# Antibody variants against a Chloroflexota ester cyclase

A glutamate on an exposed strand, with two valines and a proline close by, marked this site on an ester cyclase from Chloroflexota. The binder was an antibody Fv, numbered here sequentially along each chain. All structures and binding outcomes were computed, not measured.

Target: MAPGRGRKMSKENKDIVRRFLTELQNNKNLEIINELVSDDFVGHTAEIRGTAELKKVVGDNLSAFPVATITIEAQASEDDLVFTRYTTEGVHEGVYRGVAPTMEPVSYTVDTIHHLAGGKITEGWRIVDRLDIVHQIGAVT

Starting design: VH: QVQLVQSGAEVKKPGASVKVSCETSGYTFTDYGISWVRQAPGHGLEWMGWIYPDNGETNYAQKLQGRVTMTTDTSTSTAYMELRSLRSDDTAVYYCARIKGLFRALDYWGQGTLVTVSS VL: DIQMTQSPSSVSASVGDRVTITCRASQGIRVFLAWFQHKPGKAPKLLIYAAKKLQSGVPSRFSGSGSGTDFTLTISSLQPEDFATYYCQQNFDDRFTFGQGTRLEIK

This is the structural model for those sequences.
Amino acid sequence: MAPGRGRKMSKENKDIVRRFLTELQNNKNLEIINELVSDDFVGHTAEIRGTAELKKVVGDNLSAFPVATITIEAQASEDDLVFTRYTTEGVHEGVYRGVAPTMEPVSYTVDTIHHLAGGKITEGWRIVDRLDIVHQIGAVT
Amino acid sequence: QVQLVQSGAEVKKPGASVKVSCETSGYTFTDYGISWVRQAPGHGLEWMGWIYPDNGETNYAQKLQGRVTMTTDTSTSTAYMELRSLRSDDTAVYYCARIKGLFRALDYWGQGTLVTVSS
Amino acid sequence: DIQMTQSPSSVSASVGDRVTITCRASQGIRVFLAWFQHKPGKAPKLLIYAAKKLQSGVPSRFSGSGSGTDFTLTISSLQPEDFATYYCQQNFDDRFTFGQGTRLEIK
């Protein structure tokens, strides 16, 4: 590989994921999935297959915290993988994992890994401490 | 490491203008807002206004409308606050602070800039 | 603009005391309230945001509560470094406003 080529592709991949996350989460733009995510997408954490399932899962999450904002804290890339840590801030205004809205403020960290090919997201992993969220909304102690 | 570093102290005469800079580092400048806050001697904290660098949107305290302008330079990750038509009661320490997220927390602050307005 | 009124204006307390400071908004602000600690010669320090969320690096003896118009900052066991002036600040409205401050002094 020519010197510097890997760094350019890694910046482009990070920018794609940043745009994907901010459009999806901050602008509630589910149609960004059609632009930036491959039709054969695999979401490993929730066993998602394809863009239609991805839209449904994301839509359900957005309904629990309809007023929410993410802030990207850090990104790194290696080969075709992009690692992103972001903070989600929101208010519990919808049903979250069976818990009725409590109107409690939440703030929590999400870690994601995305694999890209041909400028499109093809695979994803998402890690979040769901017990922490349940504690913040007051459903457990 | 998030840092906000402000320009140095200034001494001004009534009627002059002052422009305080706030150079940021350690984070993506266009992802956050910048708020300006001052404290006159013997007084509490007073909010002056904010600016969001991504689109240039501003909002100013009612009492400062027409006298204050907030700007940014994204190429240097720097915010600016200009206060015109200075009066002696504008003598204060001026702070910049970063605005984070939905709850708009002022989570990191500059070290402060003393502006003294005297005849 | 939304006016924020703190009580008391000052409080004298001893190390180990439990201290509460209140803040009242002139209209509902939901949970969009922050608490700051300010010492002379230093920048203000964020303690609490969203009425009750503890800022990273702030000791757990600090806590916040309330929503709507009435809010409380509590220091469960006062330490020597806690003697300072405390401010509440609403950021519900685009024009943020601070309370007038509460000075916490050593008894």

That glutamate, target Glu89, lay against heavy-chain Leu102 and Phe103 of CDR-H3, while light-chain residues gathered around target Pro105. Each variant was built on the best design so far, called the template.

## Heavy-chain Y32N/F103L

Predicted affinity fell sharply with Y32N/F103L. Heavy-chain Tyr32 in CDR-H1 had rested on target Thr71, and heavy-chain Phe103 had covered target Glu89, Val91 and Pro105. The variant could not be placed reliably, perhaps because losing both rings removed too much packing surface.

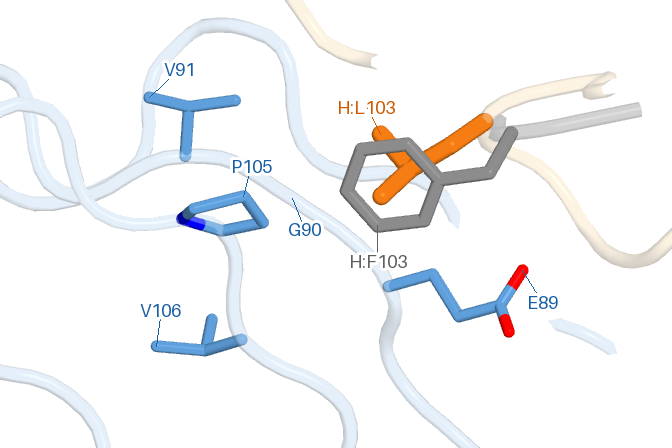
Heavy-chain F103L is shown near target Glu89, Val91 and Pro105, with the old side chain gray, the new one orange and target residues blue. Here and below, any dashes link polar atoms that lie close in one sampled model; a bond that most other predictions lack is treated as absent in the text.

## Heavy-chain L102F and light-chain R30K

L102F/R30K appeared highly detrimental to predicted binding. Heavy-chain Phe102 kept the leucine's contacts with target Val67, Glu89 and Gly90 and added Val91. However, light-chain position 30 in CDR-L1 lost its salt bridge to target Glu93, and light-chain Tyr49 lost its hold on target Ser107. Extra packing did not ensure a better design.

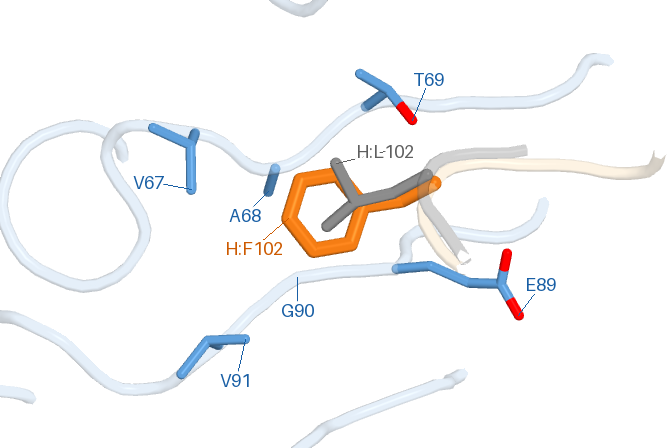
Heavy-chain L102F is shown near target Val67, Glu89 and Val91.

## Heavy-chain K100Y/A105K

After K100Y/A105K in CDR-H3, the binder was predicted to bind tighter and became the template. Heavy-chain Lys100 had lain against target Thr71 and formed a salt bridge with target Glu73. Tyrosine kept the first contact, also packed against target Glu89, and hydrogen-bonded to target Glu73 and Thr87. A ring with a polar tip plausibly suited these threonines and glutamates. Heavy-chain Lys105, like the alanine, made no stable contact, though the changes were not tested separately. Light-chain Tyr49 again lost its hold on target Ser107, so that loss could be tolerated.

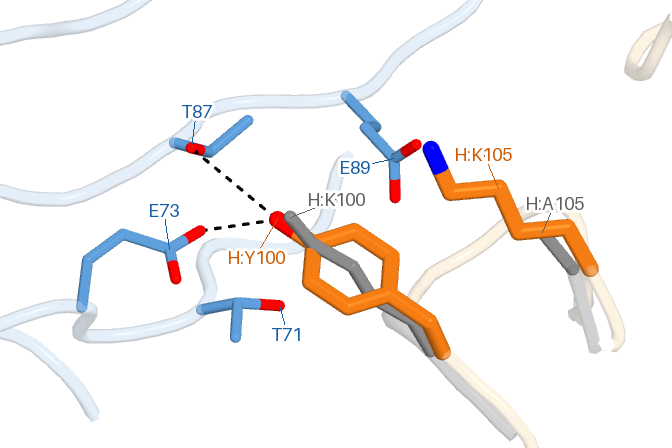
Heavy-chain K100Y/A105K is shown with target Thr71, Glu73, Thr87 and Glu89.

## Heavy-chain Y100D and light-chain A50R

Y100D/A50R seemed to hurt modelled binding badly, leaving no dependable complex. Aspartate at heavy-chain 100 may have been repelled by the two target glutamates the tyrosine had touched. In CDR-L2, arginine may have been too bulky where light-chain Ala50 had met target Pro105.

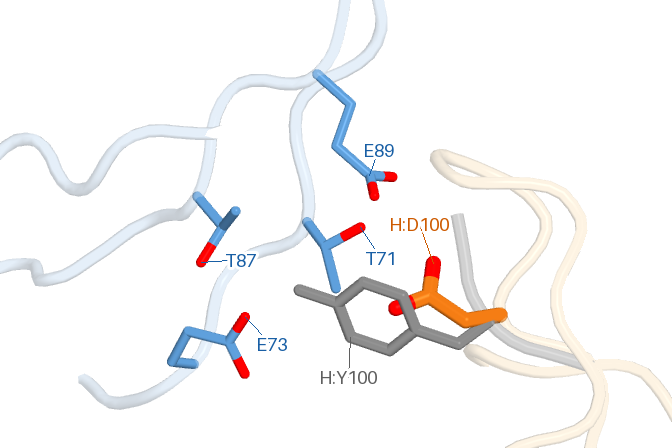
Heavy-chain Y100D is overlaid on the template's pose near target Glu73 and Glu89.

## Heavy-chain Y100K/G101Y/L102R/F103S

Computed affinity was far lower for Y100K/G101Y/L102R/F103S, and the binding position was uncertain. These changes replaced the CDR-H3 stretch around target Glu89, including a glycine that had only grazed the surface. Charged and small polar side chains were probably poor partners for target Val67, Val91 and Pro105.

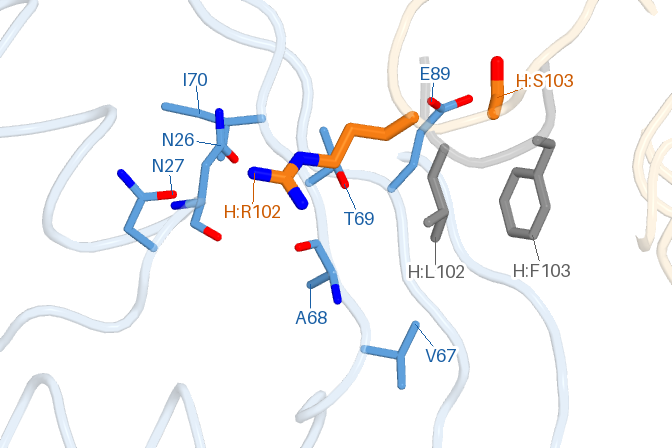
Heavy-chain L102R/F103S is overlaid on the template's pose near target Val67, Thr69 and Glu89.

## Heavy-chain T28I and light-chain I29V/F32Y/F92D

T28I with I29V/F32Y/F92D appeared beneficial to predicted binding, and all four were carried forward. None of the old residues had made stable contact. Heavy-chain Ile28 now brushed target Arg18 and light-chain Tyr32 brushed target Val67 and Val91, while light-chain Arg30 lost its salt bridge to target Glu93. These contacts did not explain the gain.

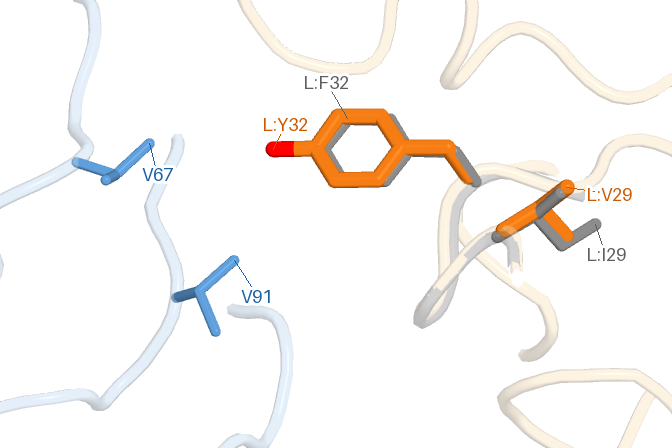
Light-chain I29V/F32Y is shown with target Val67 and Val91.

## Heavy-chain Y52K/R104L

After Y52K/R104L, the binder was expected to bind about as before, and the template stayed. Neither position, in CDR-H2 and CDR-H3 respectively, held the target before or after. Heavy-chain Lys105 gained a salt bridge to target Glu89, without evident net benefit.

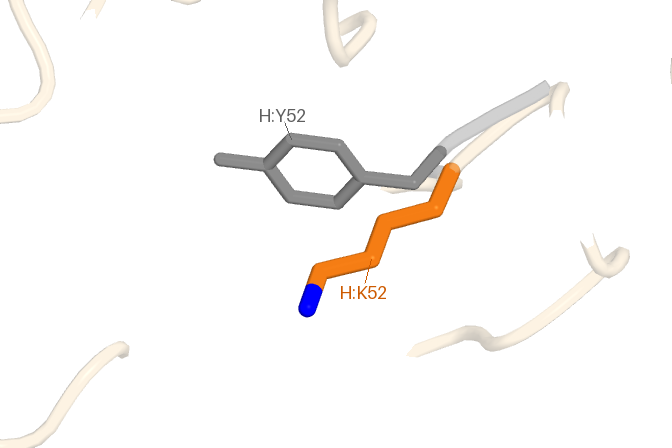
Heavy-chain Y52K is shown with no target residue close enough to draw.

## Heavy-chain L102G and light-chain Y32F/Y49L

L102G with Y32F/Y49L seemed to hurt predicted binding. Glycine kept the backbone hydrogen bond to target Glu89 but lost the leucine's packing, a likely cost. Heavy-chain Tyr100 and light-chain Lys53 also lost contacts, as did light-chain framework position 49, which had only skimmed the target. Light-chain Phe32 settled against target Val91 and light-chain Arg30 regained its salt bridge, but these gains did not compensate.

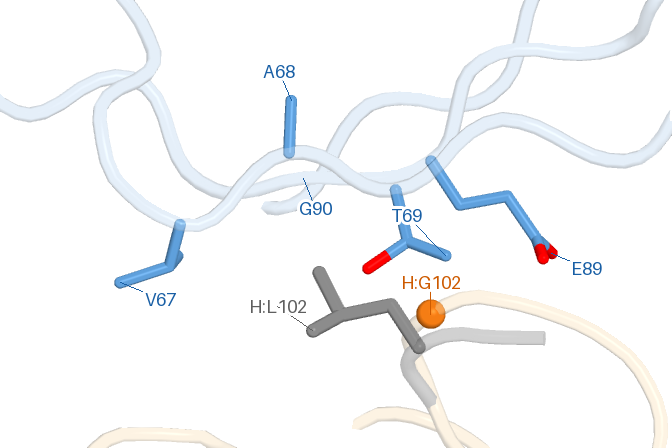
Heavy-chain L102G is shown near target Val67, Glu89 and Gly90.

## Heavy-chain R104L and light-chain D94K/F96L

Predicted affinity went up for R104L with D94K/F96L, and this variant became the template. None of the three positions made stable contact before or after. The salt bridge from heavy-chain Lys105 to target Glu89 reappeared, suggesting that R104L encouraged it. That bridge had also formed in the neutral Y52K/R104L variant, so it could not alone explain the gain. The two CDR-L3 changes may have helped indirectly.

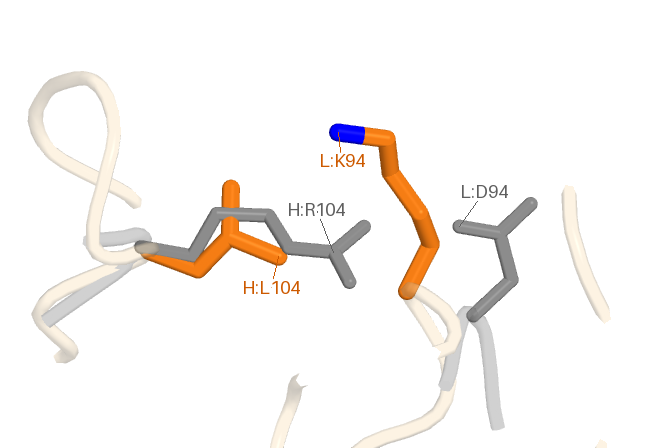
Heavy-chain R104L and light-chain D94K are shown with no target residue close enough to draw.

## Heavy-chain Y100P/L102F and light-chain R30Y

Y100P/L102F with R30Y appeared severely detrimental to modelled binding and gave no reliable placement. Proline could not supply the hydrogen bonds of heavy-chain Tyr100 and may have distorted the loop carrying the enlarged residue 102. Light-chain Arg30 had only grazed target Glu93, making its replacement a less obvious cause.

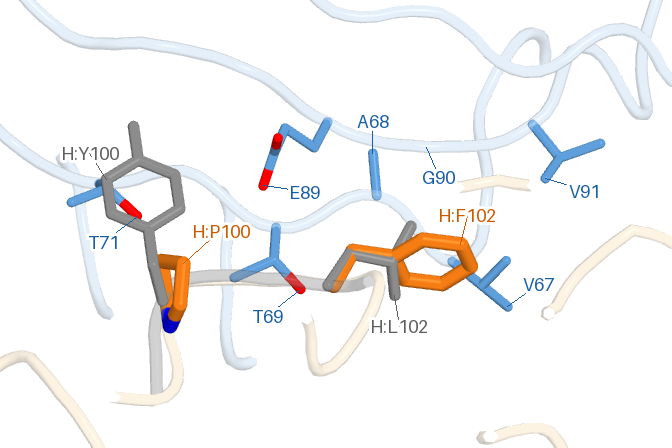
Heavy-chain Y100P/L102F is shown near target Val67, Thr71 and Glu89.

## Heavy-chain L102W/F103Y

After L102W/F103Y, the binder was predicted to bind far more loosely, with no trustworthy pose. Both side chains grew and gained a polar group. The largely nonpolar patch at target Val67, Val91 and Pro105 may not have accommodated that bulk or polarity.

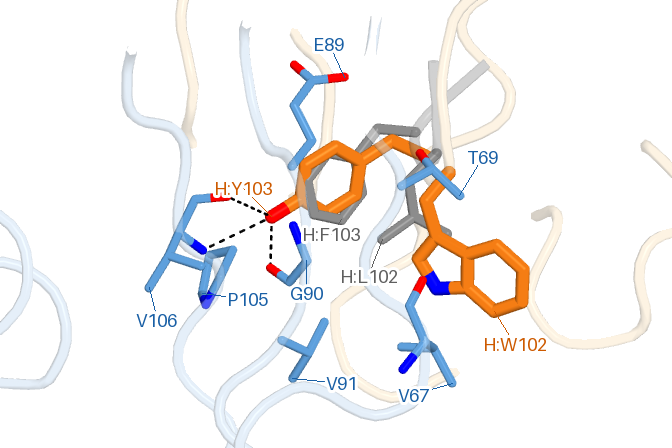
Heavy-chain L102W/F103Y is shown near target Val67, Val91 and Pro105.

## Heavy-chain G101S/L102A/F103M and light-chain K52L

G101S/L102A/F103M with K52L seemed to hurt computed binding greatly, and the new contacts could not be established. The CDR-H3 changes probably thinned the packing around target Glu89. Leucine also could not reproduce the salt bridge from light-chain Lys52 to target Glu104.

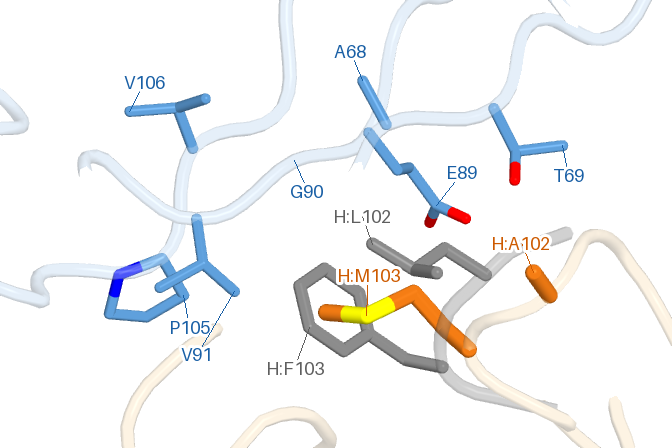
Heavy-chain L102A/F103M is overlaid on the template's pose near target Glu89, Val91 and Pro105.

## Heavy-chain Y32S/K105H and light-chain K52Y

Predicted affinity dropped steeply for Y32S/K105H with K52Y, and no convincing complex emerged. The variant gave up the ring against target Thr71 and the lysines paired with target Glu89 and Glu104. Any of these losses could have contributed.

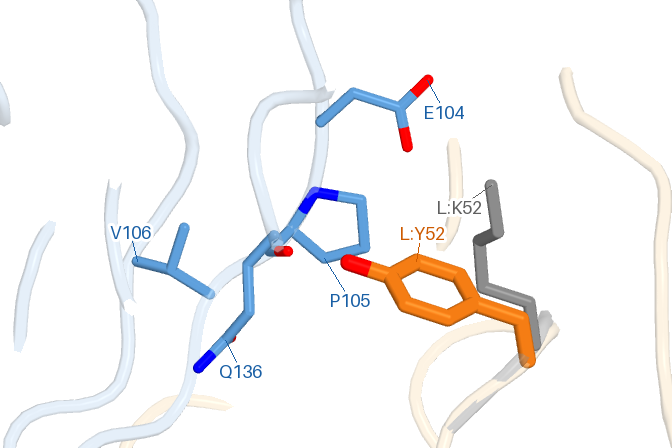
Light-chain K52Y is overlaid on the template's pose near target Glu104 and Pro105.

## Light-chain Y32V/A50D

Y32V/A50D appeared strongly detrimental to predicted binding. Light-chain Ala50 had sat against target Pro105, whereas aspartate brought a negative charge close to target Glu89. That glutamate lost its packing with heavy-chain Tyr100 and its salt bridge with heavy-chain Lys105, consistent with repulsion unsettling the interface. Light-chain Lys52 lost its bridge to target Glu104, and light-chain Val32 lacked the tyrosine's faint contacts.

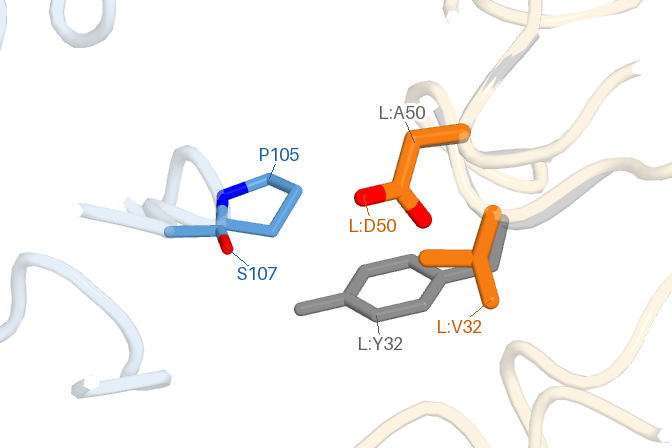
Light-chain Y32V/A50D is shown near target Pro105 and Ser107, with the template overlaid on the new pose.

## Heavy-chain Y100S/K105M and light-chain Y32W/A50H

After Y100S/K105M with Y32W/A50H, the binder was expected to bind much more loosely and could not be positioned with confidence. The heavy-chain changes removed a ring and a positive charge from beside target Glu89. The larger light-chain residues may have crowded target Val91 and Pro105.

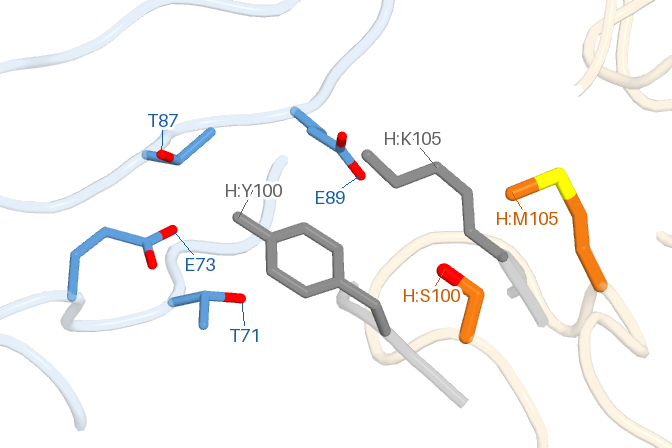
Heavy-chain Y100S/K105M is shown with target Glu73, Thr87 and Glu89.

## Heavy-chain Y100F/F103R and light-chain R30A

Y100F/F103R with R30A seemed to hurt modelled binding severely, and the Fv shifted. Lacking a hydroxyl, heavy-chain Phe100 lost the hydrogen bonds to target Glu73 and Thr87 and lay against target Thr69 and Glu89. Heavy-chain Arg103 found no stable partner, and heavy-chain Tyr32 and Leu102 lost contacts, including the backbone hydrogen bond to target Glu89. Light-chain Ala30 merely brushed target Met103, and new packing by light-chain Val31 and Tyr32 did not make up the difference.

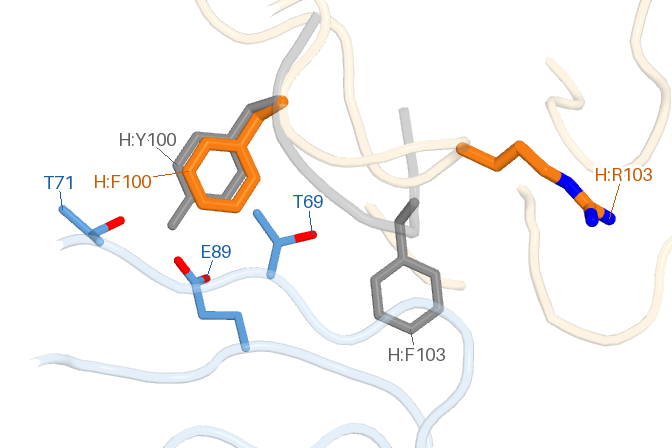
Heavy-chain Y100F/F103R is shown near target Thr69, Thr71 and Glu89, with the template overlaid on the new pose.

## Heavy-chain Y100L/L102V and light-chain K53S

Computed affinity was sharply down for Y100L/L102V with K53S, and the complex was poorly defined. Leucine lacked the tyrosine's hydroxyl, and valine offered less reach toward target Val67. Serine was probably too short to replace light-chain Lys53, which had lain along target Pro105 and Val106 and hydrogen-bonded to that proline's backbone and to target Gln136.

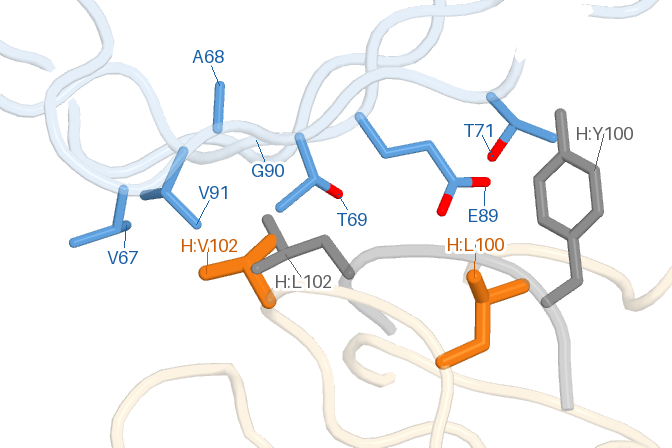
Heavy-chain Y100L/L102V is shown near target Val67, Thr71 and Glu89.

## The final design and what the target favored

The best design carried heavy-chain T28I/K100Y/R104L/A105K and light-chain I29V/F32Y/F92D/D94K/F96L. It was predicted to bind far better than the start, with a confidently modelled interface.

Final design: VH: QVQLVQSGAEVKKPGASVKVSCETSGYIFTDYGISWVRQAPGHGLEWMGWIYPDNGETNYAQKLQGRVTMTTDTSTSTAYMELRSLRSDDTAVYYCARIYGLFLKLDYWGQGTLVTVSS VL: DIQMTQSPSSVSASVGDRVTITCRASQGVRVYLAWFQHKPGKAPKLLIYAAKKLQSGVPSRFSGSGSGTDFTLTISSLQPEDFATYYCQQNDDKRLTFGQGTRLEIK

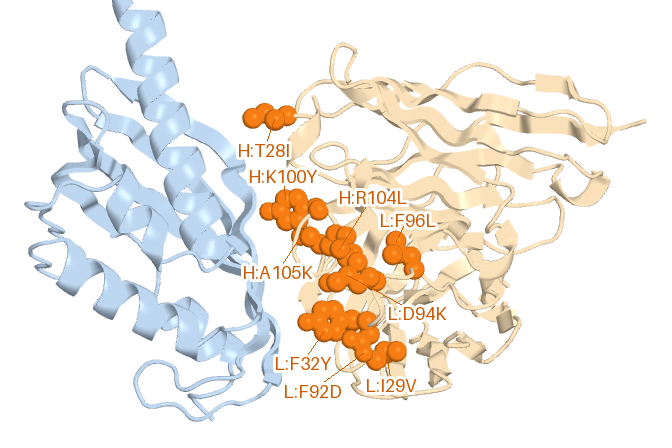
The final complex is shown with the target pale blue, the binder pale orange and changed side chains as orange spheres.

The predictions favored a CDR-H3 that surrounded target Glu89: a hydrogen-bonding ring at heavy-chain Tyr100, nonpolar packing from heavy-chain Leu102 and Phe103, and a positive charge at heavy-chain Lys105. Around target Pro105, they favored compact light-chain Val31 and Ala50, with the long light-chain Lys52 and Lys53 reaching target Glu104 and Gln136. Heavy-chain Asp31 paired with target Arg18, and heavy-chain Tyr32 covered target Thr71.

The predictions disfavored acidic side chains near target Glu89, resizing or adding polarity at heavy-chain 102 and 103, and removing the contacting tyrosines or lysines. Every variant combined changes, so these preferences for individual positions remained inferences.